Tuning a nanobody against a DUF2283 protein

The starting design is a 116-residue nanobody that rests all three CDR loops, and part of its framework, against a DUF2283 domain-containing protein from the DPANN group. Every structure and binding effect here comes from computation, not experiment.

Target: MASSVLSSKSDNFLYDGRADTLYISRKKSGEKVAGSIEIANILIDITSEGRIVGIEINEVSEFLKNLNIDTNILNGIETASFSVFPKRNGVLYFFIEIKNPELHRKIPLPVITPENFNRQSSA

Starting nanobody: QVQLVESGGGLVRTGGSLRLSCAASGSTFSLGNVKWYRQAPGLQREWIATIAESGRAKYASSVEGRFTGSRENEETVYLYLNNLEPEDTAVYYCEVLDLTTIKRYWGQGTQVTVSS

Co-folded model of the target and the binder:
């Protein structure tokens, strides 16, 4: 409820067990998604301002299994967030972080994009 | 409250085509990710497609290649059902996920019946 929302390190998130899809979003009211990067089972949403605001991981149970991560982490998620890091080779790397009462993992995504992508999109 | 309305269902013969639509009404609500589900009598709802806010689409293997989703505008999404088979007979539902609030909305469903 309020405490989970007030965990300032968490993005908005939803695990849809029917579709086996994890959504993590920091999209603000009034923003519009203008483009997406789709690689395999992962979609990354980008606004017209060039802001990365959402990540959708389809078939997330299989994704986690392929990384030898206990899929029970998807049960009762307390917080979820994503992070974008520049690397010295001029690209951006993406991570998600998921925590439930028993498990806490920071999980790299197999998505790499040129660092200048965001600056060119927002410009 | 946001209201979703599915439409475009009907009776078609095997091999036929239909276009379903999902439309939202409400104050300034724009559709976020739109998911399509179907439910045949006596079965659980089955996810079949996701049309993202950006317009990109992904499909369940059972319908891939036959169903195509598209975003008409901020308030309307279509699902084109082609090469329909009797096994596609179901009530089709759209679900909208508001990415800002992570809140789900469901429609009332539209019946698709595929005859032999």
């Amino acid at each position: 409820m309020a405490s989970s929302v007030l965990s300032s390190k968490s993005d908005n998130f939803l695990y849809d067990g029917r579709a086996d899809t994890l959504y993590i979003s920091r999209k603000k009211s009034g923003e519009k998604v203008a483009g997406s990067i789709e690689i395999a089972n992962i979609l990354i949403d980008i606004t017209s301002e060039g802001r990365i605001v959402g990540i959708e991981i389809n078939e997330v149970s299989e994704f986690l299994k392929n990384l030898n991560i206990d899929t029970n982490i998807l049960n009762g998620i307390e917080t979820a967030s994503f992070s974008v890091f520049p690397k010295r080779n001029g690209v951006l790397y993406f991570f998600i972080e998921i925590k439930n009462p028993e498990l806490h993992r920071k999980i790299p995504l197999p998505v790499i994009t040129p660092e200048n992508f965001n600056r060119q999109s927002s410009a | 409250q946001v209201q979703l309305v599915e439409s475009g269902g009907g009776l078609v013969r095997t091999g036929g085509s239909l276009r379903l639509s999902c439309a939202a009404s409400g104050s300034t609500f724009s559709l976020g990710n739109v998911k399509w589900y179907r439910q045949a009598p006596g079965l659980q709802r089955e996810w079949i497609a996701t049309i993202a806010e950006s317009g990109r689409a992904k499909y369940a293997s059972s319908v891939e290649g036959r169903f195509t989703g598209s975003r008409e505008n901020e308030e309307t999404v279509y699902l084109y059902l082609n090469n329909l088979e009797p096994e596609d007979t179901a009530v089709y539902y759209c679900e909208v996920l508001d990415l800002t609030t992570i809140k789900r909305y469901w429609g009332q469903g539209t019946q698709v019946t595929v005859s032999s």

CDR3 lies along the target's Asn12, Phe13, Leu14 and Tyr23. CDR1 meets the target's Tyr23 and Glu56, CDR2 its Val33, Ser36, Leu43 and Asn58, and the framework its Arg18 and Ala19. Numbering is sequential along each chain, not by an antibody scheme. Mutated residues always belong to the nanobody, and the residues they touch belong to the target.

Round 1 is Ser54→Thr + Thr100→Phe + Ile102→Leu. Ser54 hydrogen-bonds to Ser36, Thr100 meets Asn12 and Ser29, and Ile102 covers Asn12 through Leu14. The set is predicted to weaken binding. No reliable pose emerges, so the cause is unclear.

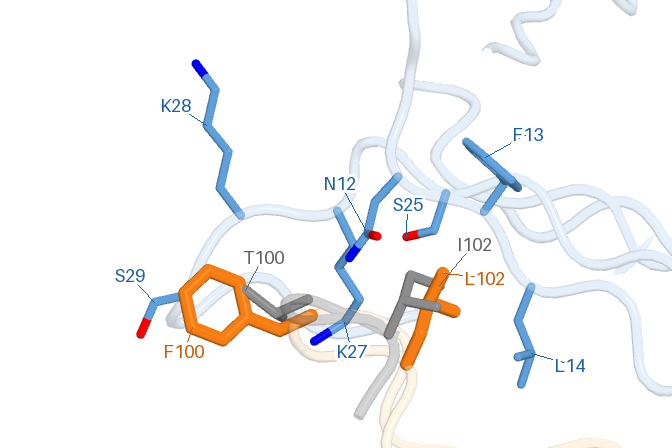
Thr100→Phe and Ile102→Leu near target Asn12, Leu14 and Ser29, with old side chains gray, new ones orange and the target blue. Only one of the repeated predictions is pictured each time, with dashes for its possible hydrogen bonds; the discussion ignores those that don't recur across predictions.

Round 2, Leu97→Ser + Ile102→Phe, changes the residues lying against Leu14, Tyr23 and Phe13. Binding is predicted to weaken, again without a dependable pose. Serine may offer too little nonpolar surface, or phenylalanine too much bulk.

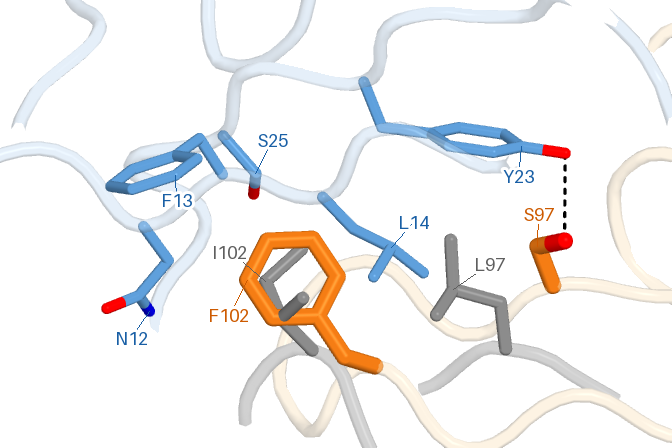
Ile102→Phe and Leu97→Ser near target Phe13, Leu14 and Tyr23.

Round 3 tries Thr50→Leu, where threonine only grazes Glu56. Predicted binding is essentially unchanged. Leucine merely brushes Leu43 and Glu56, probably too lightly to matter, and the start remains the working design.

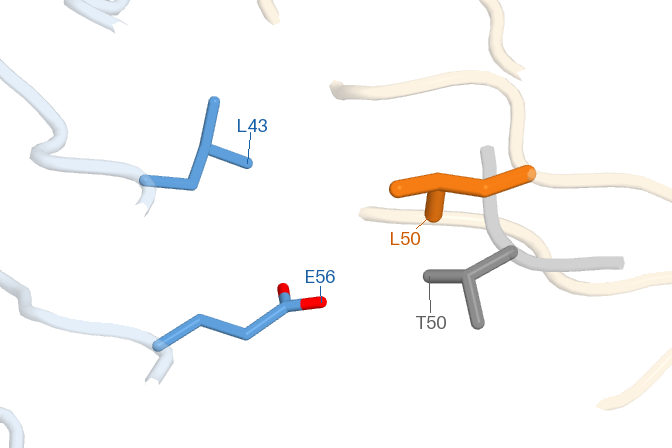
Thr50→Leu near target Leu43 and Glu56.

Round 4 is Asn33→Arg + Lys58→Arg. Asn33 touches Tyr23 and hydrogen-bonds to Glu56, while Lys58 leans on Asn58. The pair is predicted to strengthen binding and becomes the working design. Arg33 forms salt bridges with Asp45 and Glu56, and Arg58 with Glu38 and Glu56. Arginine's broad, positive tip likely suits this acidic patch because it can span neighboring carboxylates.

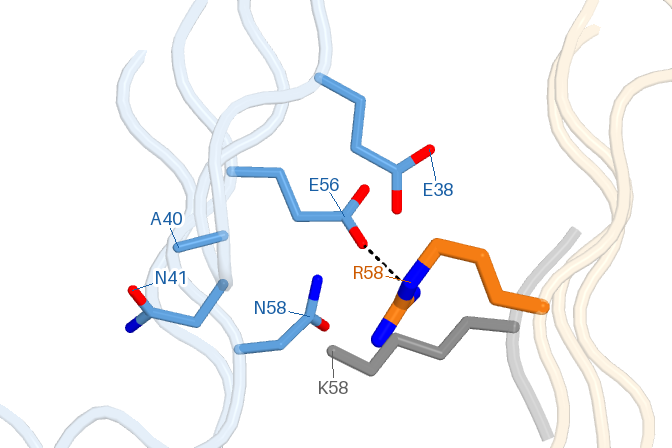
Lys58→Arg near target Glu38, Glu56 and Asn58.

In round 5, Arg33→Ile + Glu53→Pro + Leu99→Phe replaces the arginine at Asp45 and Glu56, a glutamate against Val33, and a leucine whose backbone bonds to Ser25. This is predicted to weaken binding sharply, and no trustworthy pose results. Isoleucine cannot make salt bridges, and proline may also distort CDR2.

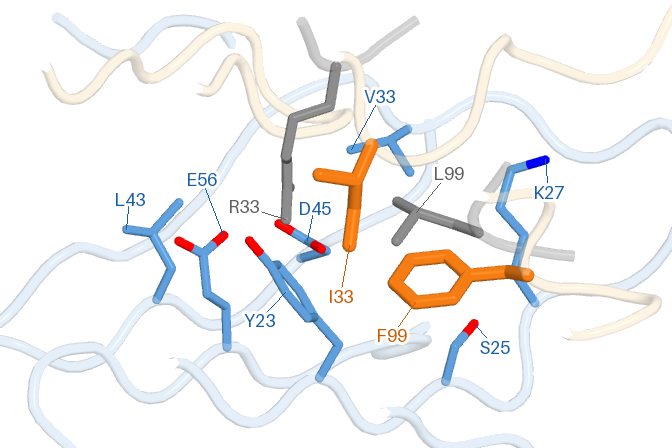
Leu99→Phe and Arg33→Ile near target Ser25, Asp45 and Glu56.

Round 6 combines Lys35→Arg + Glu53→Asn + Glu95→Asp + Arg104→Tyr. Lys35 and Arg104 pair with Asp16, Glu95 sits near that same negative charge, and Glu53 touches Val33. The prediction is weaker binding. Arg35 keeps its bridge but approaches the positive Arg18, Tyr104 offers Asp16 only a hydrogen bond, and Asn53 and Asp95 hardly reach the target. Any of these could contribute.

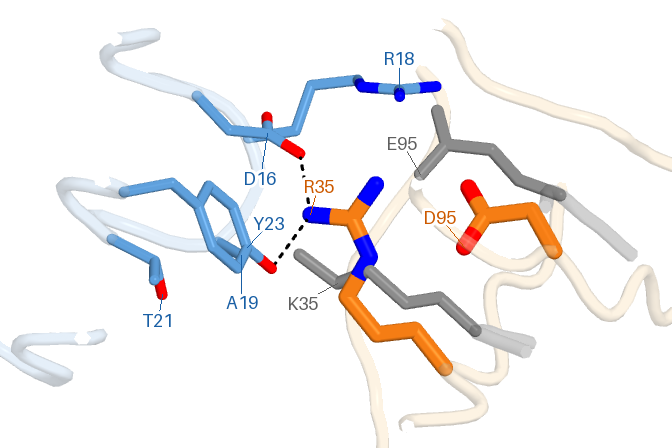
Lys35→Arg and Glu95→Asp near target Asp16, Arg18 and Tyr23.

Round 7 is Arg33→Asn + Arg56→Leu + Leu99→Phe. Arg33 bridges to Asp45 and Glu56, Arg56 bridges to Glu38, and Leu99 bonds to Ser25. Together they are predicted to weaken binding. Leu56 settles on Ser36 and Leu43, and Phe99 on Tyr23 and Ser25, but Asn33 only skims the acids. The new packing apparently fails to repay the lost charge pairs.

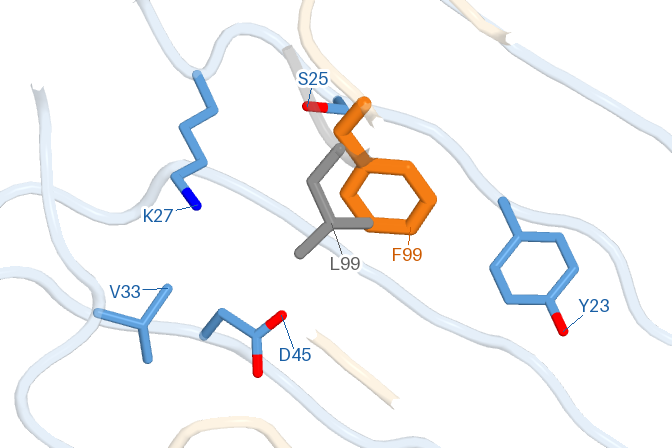
Leu99→Phe near target Tyr23 and Ser25.

Round 8 tests Ile102→Leu alone, on the stretch from Asn12 to Leu14. It is predicted to strengthen binding and joins the working design. Leucine keeps those contacts and adds Tyr23 and Ser25, perhaps because it branches farther from the backbone. Round 1's loss therefore probably involved its other mutations.

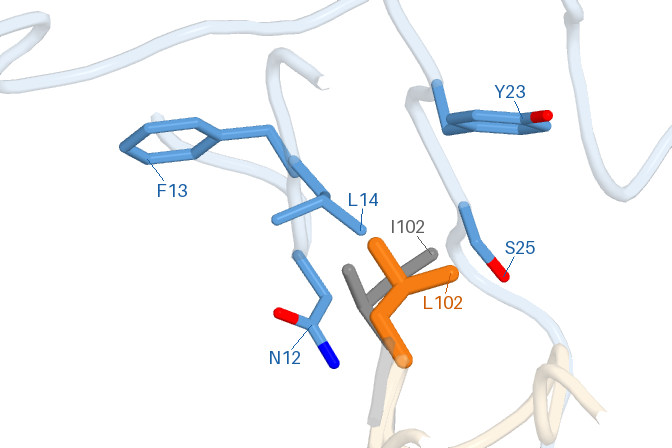
Ile102→Leu near target Phe13, Leu14, Tyr23 and Ser25.

Round 9 is Ser54→Gly + Thr100→Ile. Ser54 now has no steady partner, while Thr100 hydrogen-bonds to Asn12 and Lys27 and touches Lys28 and Ser29. Binding is predicted to weaken greatly. Ile100 stays against that loop but loses the Lys27 bond, Gly54 touches nothing consistently, and the nanobody's Leu102 leaves Ser25. These modest changes do not explain so large a drop.

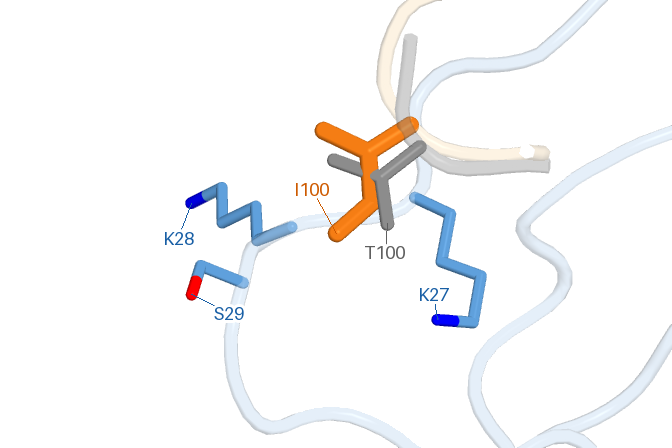
Thr100→Ile near target Lys27, Lys28 and Ser29.

Round 10 makes conservative swaps, Arg33→Lys + Leu97→Met + Thr100→Ser + Leu102→Val, at residues facing the acidic patch, Tyr23, the Lys27 loop and the Phe13 strand. They are predicted to weaken binding. Lys33 keeps its bridges and Met97 adds Leu14, but Ser100 loses Lys27 and Lys28, and Val102 loses Leu14, Tyr23 and Ser25. The shorter side chains are plausible culprits.

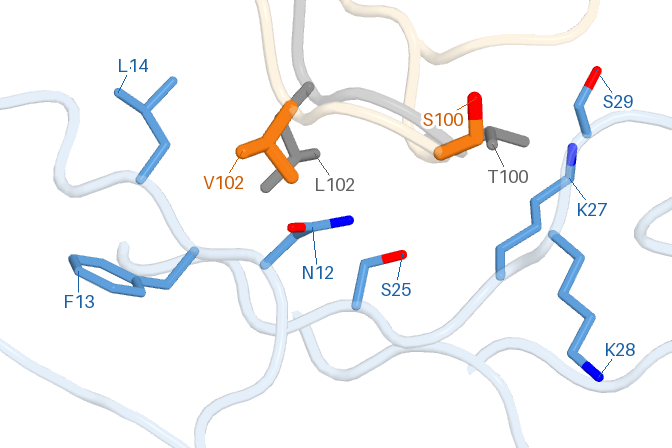
Leu102→Val and Thr100→Ser near target Phe13, Leu14 and Lys28.

Round 11 is Arg56→Gly + Arg58→Lys + Leu99→Ile + Thr100→Ser. The arginines pair with Glu38 and Glu56, Leu99 bonds to Ser25, and Thr100 holds Asn12 and the Lys27 loop. Much weaker binding is predicted. The nanobody shifts, losing its hold on Asp16 and Ala19. Lys58 finds Glu38 and Ala40, and Ile99 finds Tyr23 and Val33, but Gly56 and Ser100 scarcely touch anything, which may leave too little support.

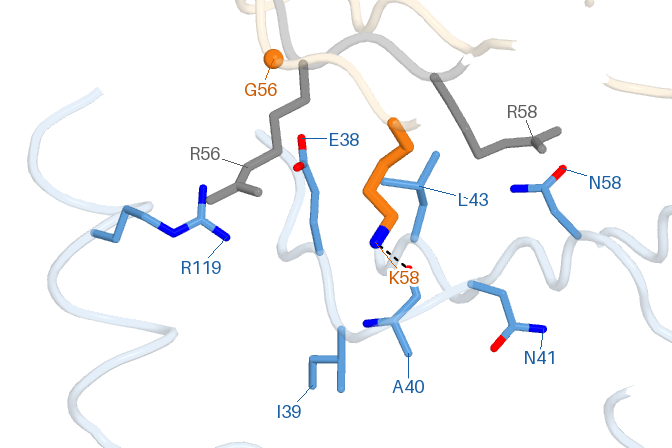
Arg58→Lys and Arg56→Gly near target Glu38, Ala40 and Asn58.

Round 12 isolates Arg33→Ser, at the bridges to Asp45 and Glu56. This is predicted to weaken binding severely, with no credible pose. Serine is short and uncharged, so the result suggests those bridges anchor the interface.

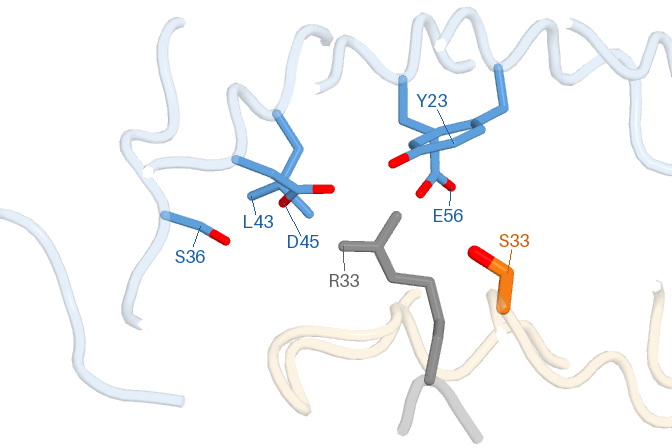
Arg33→Ser near target Asp45 and Glu56.

Round 13 is Arg58→Leu + Leu99→Phe + Thr100→Asp, altering contacts with Glu56 and Asn58, with Ser25, and with Asn12 and the Lys27 loop. Predicted binding holds about level, and the set is not kept. In a shifted pose, Leu58 lies on Glu38 and Asn41 through Leu43, Phe99 covers Tyr23 and Ser25, and Asp100 pairs with Lys27. The nanobody's Lys35 trades Asp16 for Glu56. Gains and losses seem to cancel.

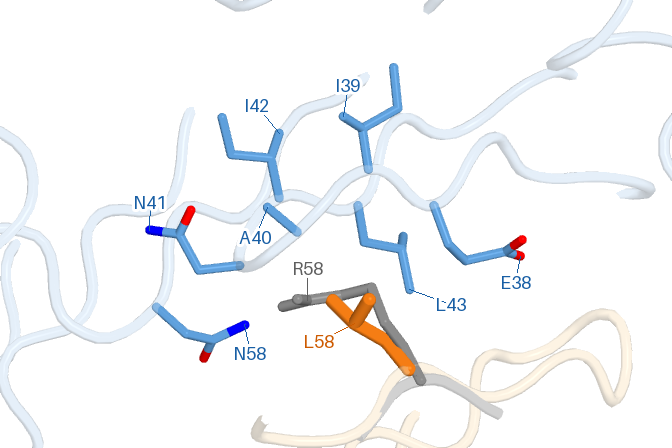
Arg58→Leu near target Glu38, Ile42 and Leu43, with the old nanobody laid onto the new pose.

Round 14 brings Thr28→Ile + Arg56→Phe + Leu97→Val + Leu99→Ser. Thr28 has no stable contact, Arg56 pairs with Glu38, Leu97 touches Tyr23, and Leu99 bonds to Ser25. The combination is predicted to strengthen binding and is carried forward. Phe56 rests on Glu38 and Leu43, Val97 on Leu14, and Ser99 keeps the backbone bond while touching Lys27. Ile28 stays clear. The ring's packing may outweigh the lost bridge, though its share cannot be separated.

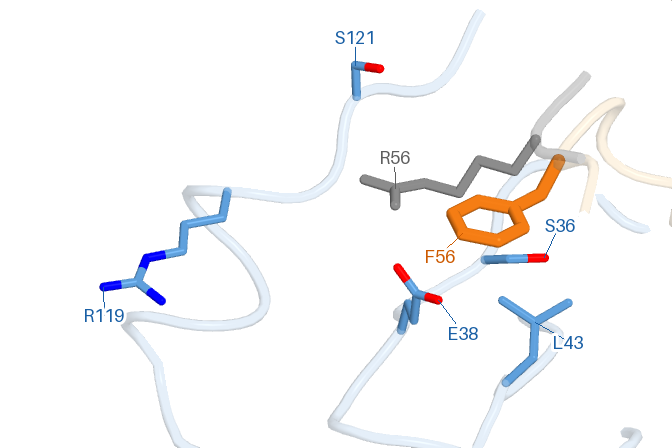
Arg56→Phe near target Glu38 and Leu43.

Round 15 is Phe29→Ile + Leu31→Asp + Arg104→Gln. Of the old residues, only Arg104 steadily touches the target, at Leu14. Binding is predicted to strengthen, and all three enter the working design. Asp31 takes over a salt bridge to Lys32 from the nanobody's Glu74, Gln104 stays on Leu14, and Ile29 remains out of contact. Aspartate may be the better-placed partner for that lysine.

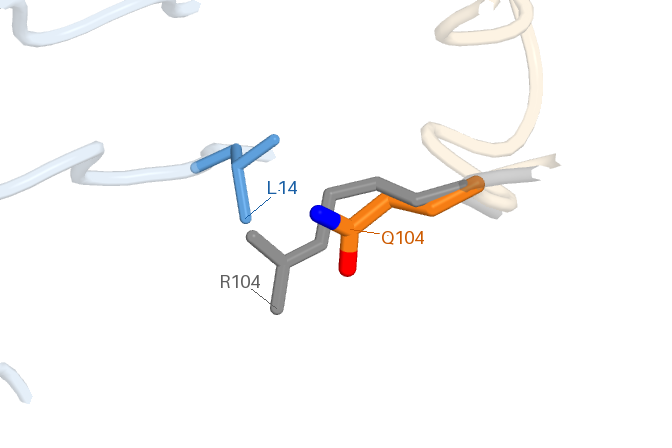
Arg104→Gln near target Leu14.

In round 16, Asp31→Leu + Glu53→Arg + Ser99→Asn changes the partners of Lys32, of Val33, and of Tyr23, Ser25 and Lys27. The set is predicted to weaken binding markedly, leaving no reliable pose. Removing acids and adding a positive charge beside a lysine-rich loop could be responsible.

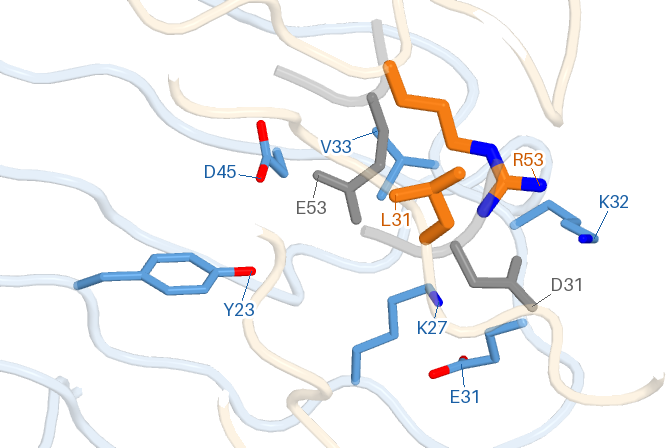
Glu53→Arg and Asp31→Leu near target Lys27, Lys32 and Val33, with the variant laid onto the earlier pose.

Round 17 is Arg33→Ala + Phe56→Met. Arg33 holds Tyr23, Asp45 and Glu56, and Phe56 covers Glu38, Leu43 and Ser121. Predicted binding weakens steeply. Met56 still reaches Glu38 and Leu43, whereas Ala33 has no lasting contact. Given round 12, the missing arginine is the likelier cause.

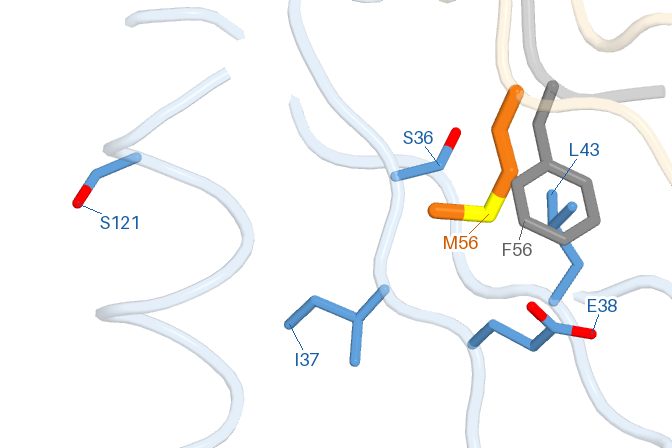
Phe56→Met near target Ser36, Glu38 and Leu43.

Round 18 is Ser54→Tyr + Leu102→Ile. Ser54 now meets Gly35 and Ser36, and Leu102 covers Asn12 through Leu14 and Tyr23. Little change in binding is predicted, so the working design stands. Tyr54 spreads over Ala34 through Ser36 and bonds to the Ala34 backbone, while Ile102 matches leucine's contacts. Any gain from tyrosine may offset a cost from isoleucine.

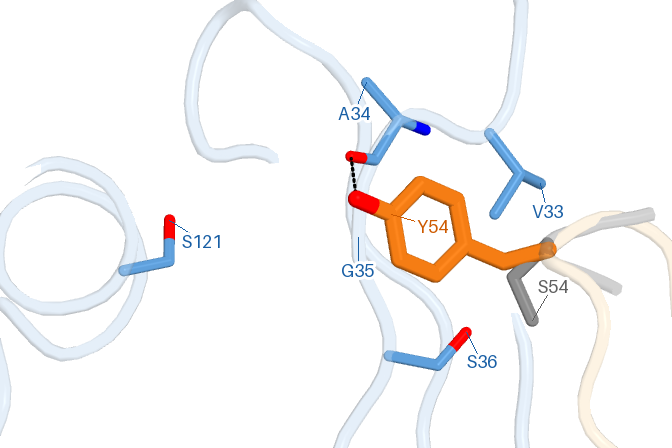
Ser54→Tyr near target Ala34, Gly35 and Ser36.

The best design is the one from round 15, carrying the mutations of rounds 4, 8, 14 and 15. It has a confidently modelled interface and is predicted to bind far more strongly than the start.

Final nanobody: QVQLVESGGGLVRTGGSLRLSCAASGSIISDGRVKWYRQAPGLQREWIATIAESGFARYASSVEGRFTGSRENEETVYLYLNNLEPEDTAVYYCEVVDSTTLKQYWGQGTQVTVSS

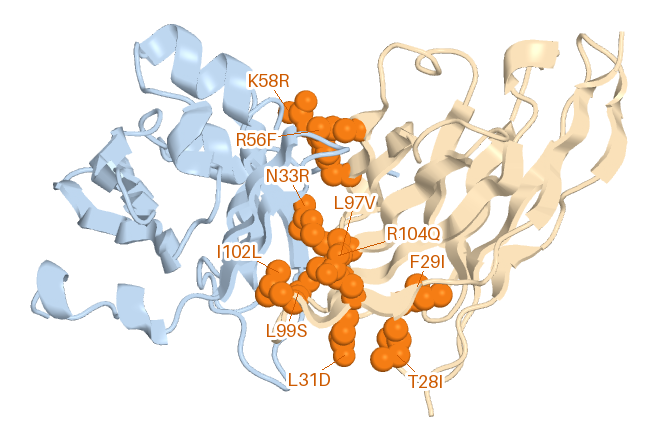
The final complex, with the target pale blue, the nanobody pale orange and the changed side chains as orange spheres.

Against this target, the predictions most clearly favor arginine at nanobody position 33, facing the target's Asp45 and Glu56, and leucine at 102, over its Phe13, Leu14 and Tyr23. Support is less direct for the rest: Arg58 and Lys35 facing the target's Glu38 and Asp16, Asp31 facing its Lys32, Phe56 on its Leu43, Val97 on its Leu14, and the small, polar Ser99 and Thr100 along its Ser25 to Lys28 stretch.

The predictions argue most strongly against a short or uncharged side chain at 33. Large nonpolar residues at 100, valine or phenylalanine at 102, and replacements for Glu53 are also doubtful, though each appeared only alongside other mutations.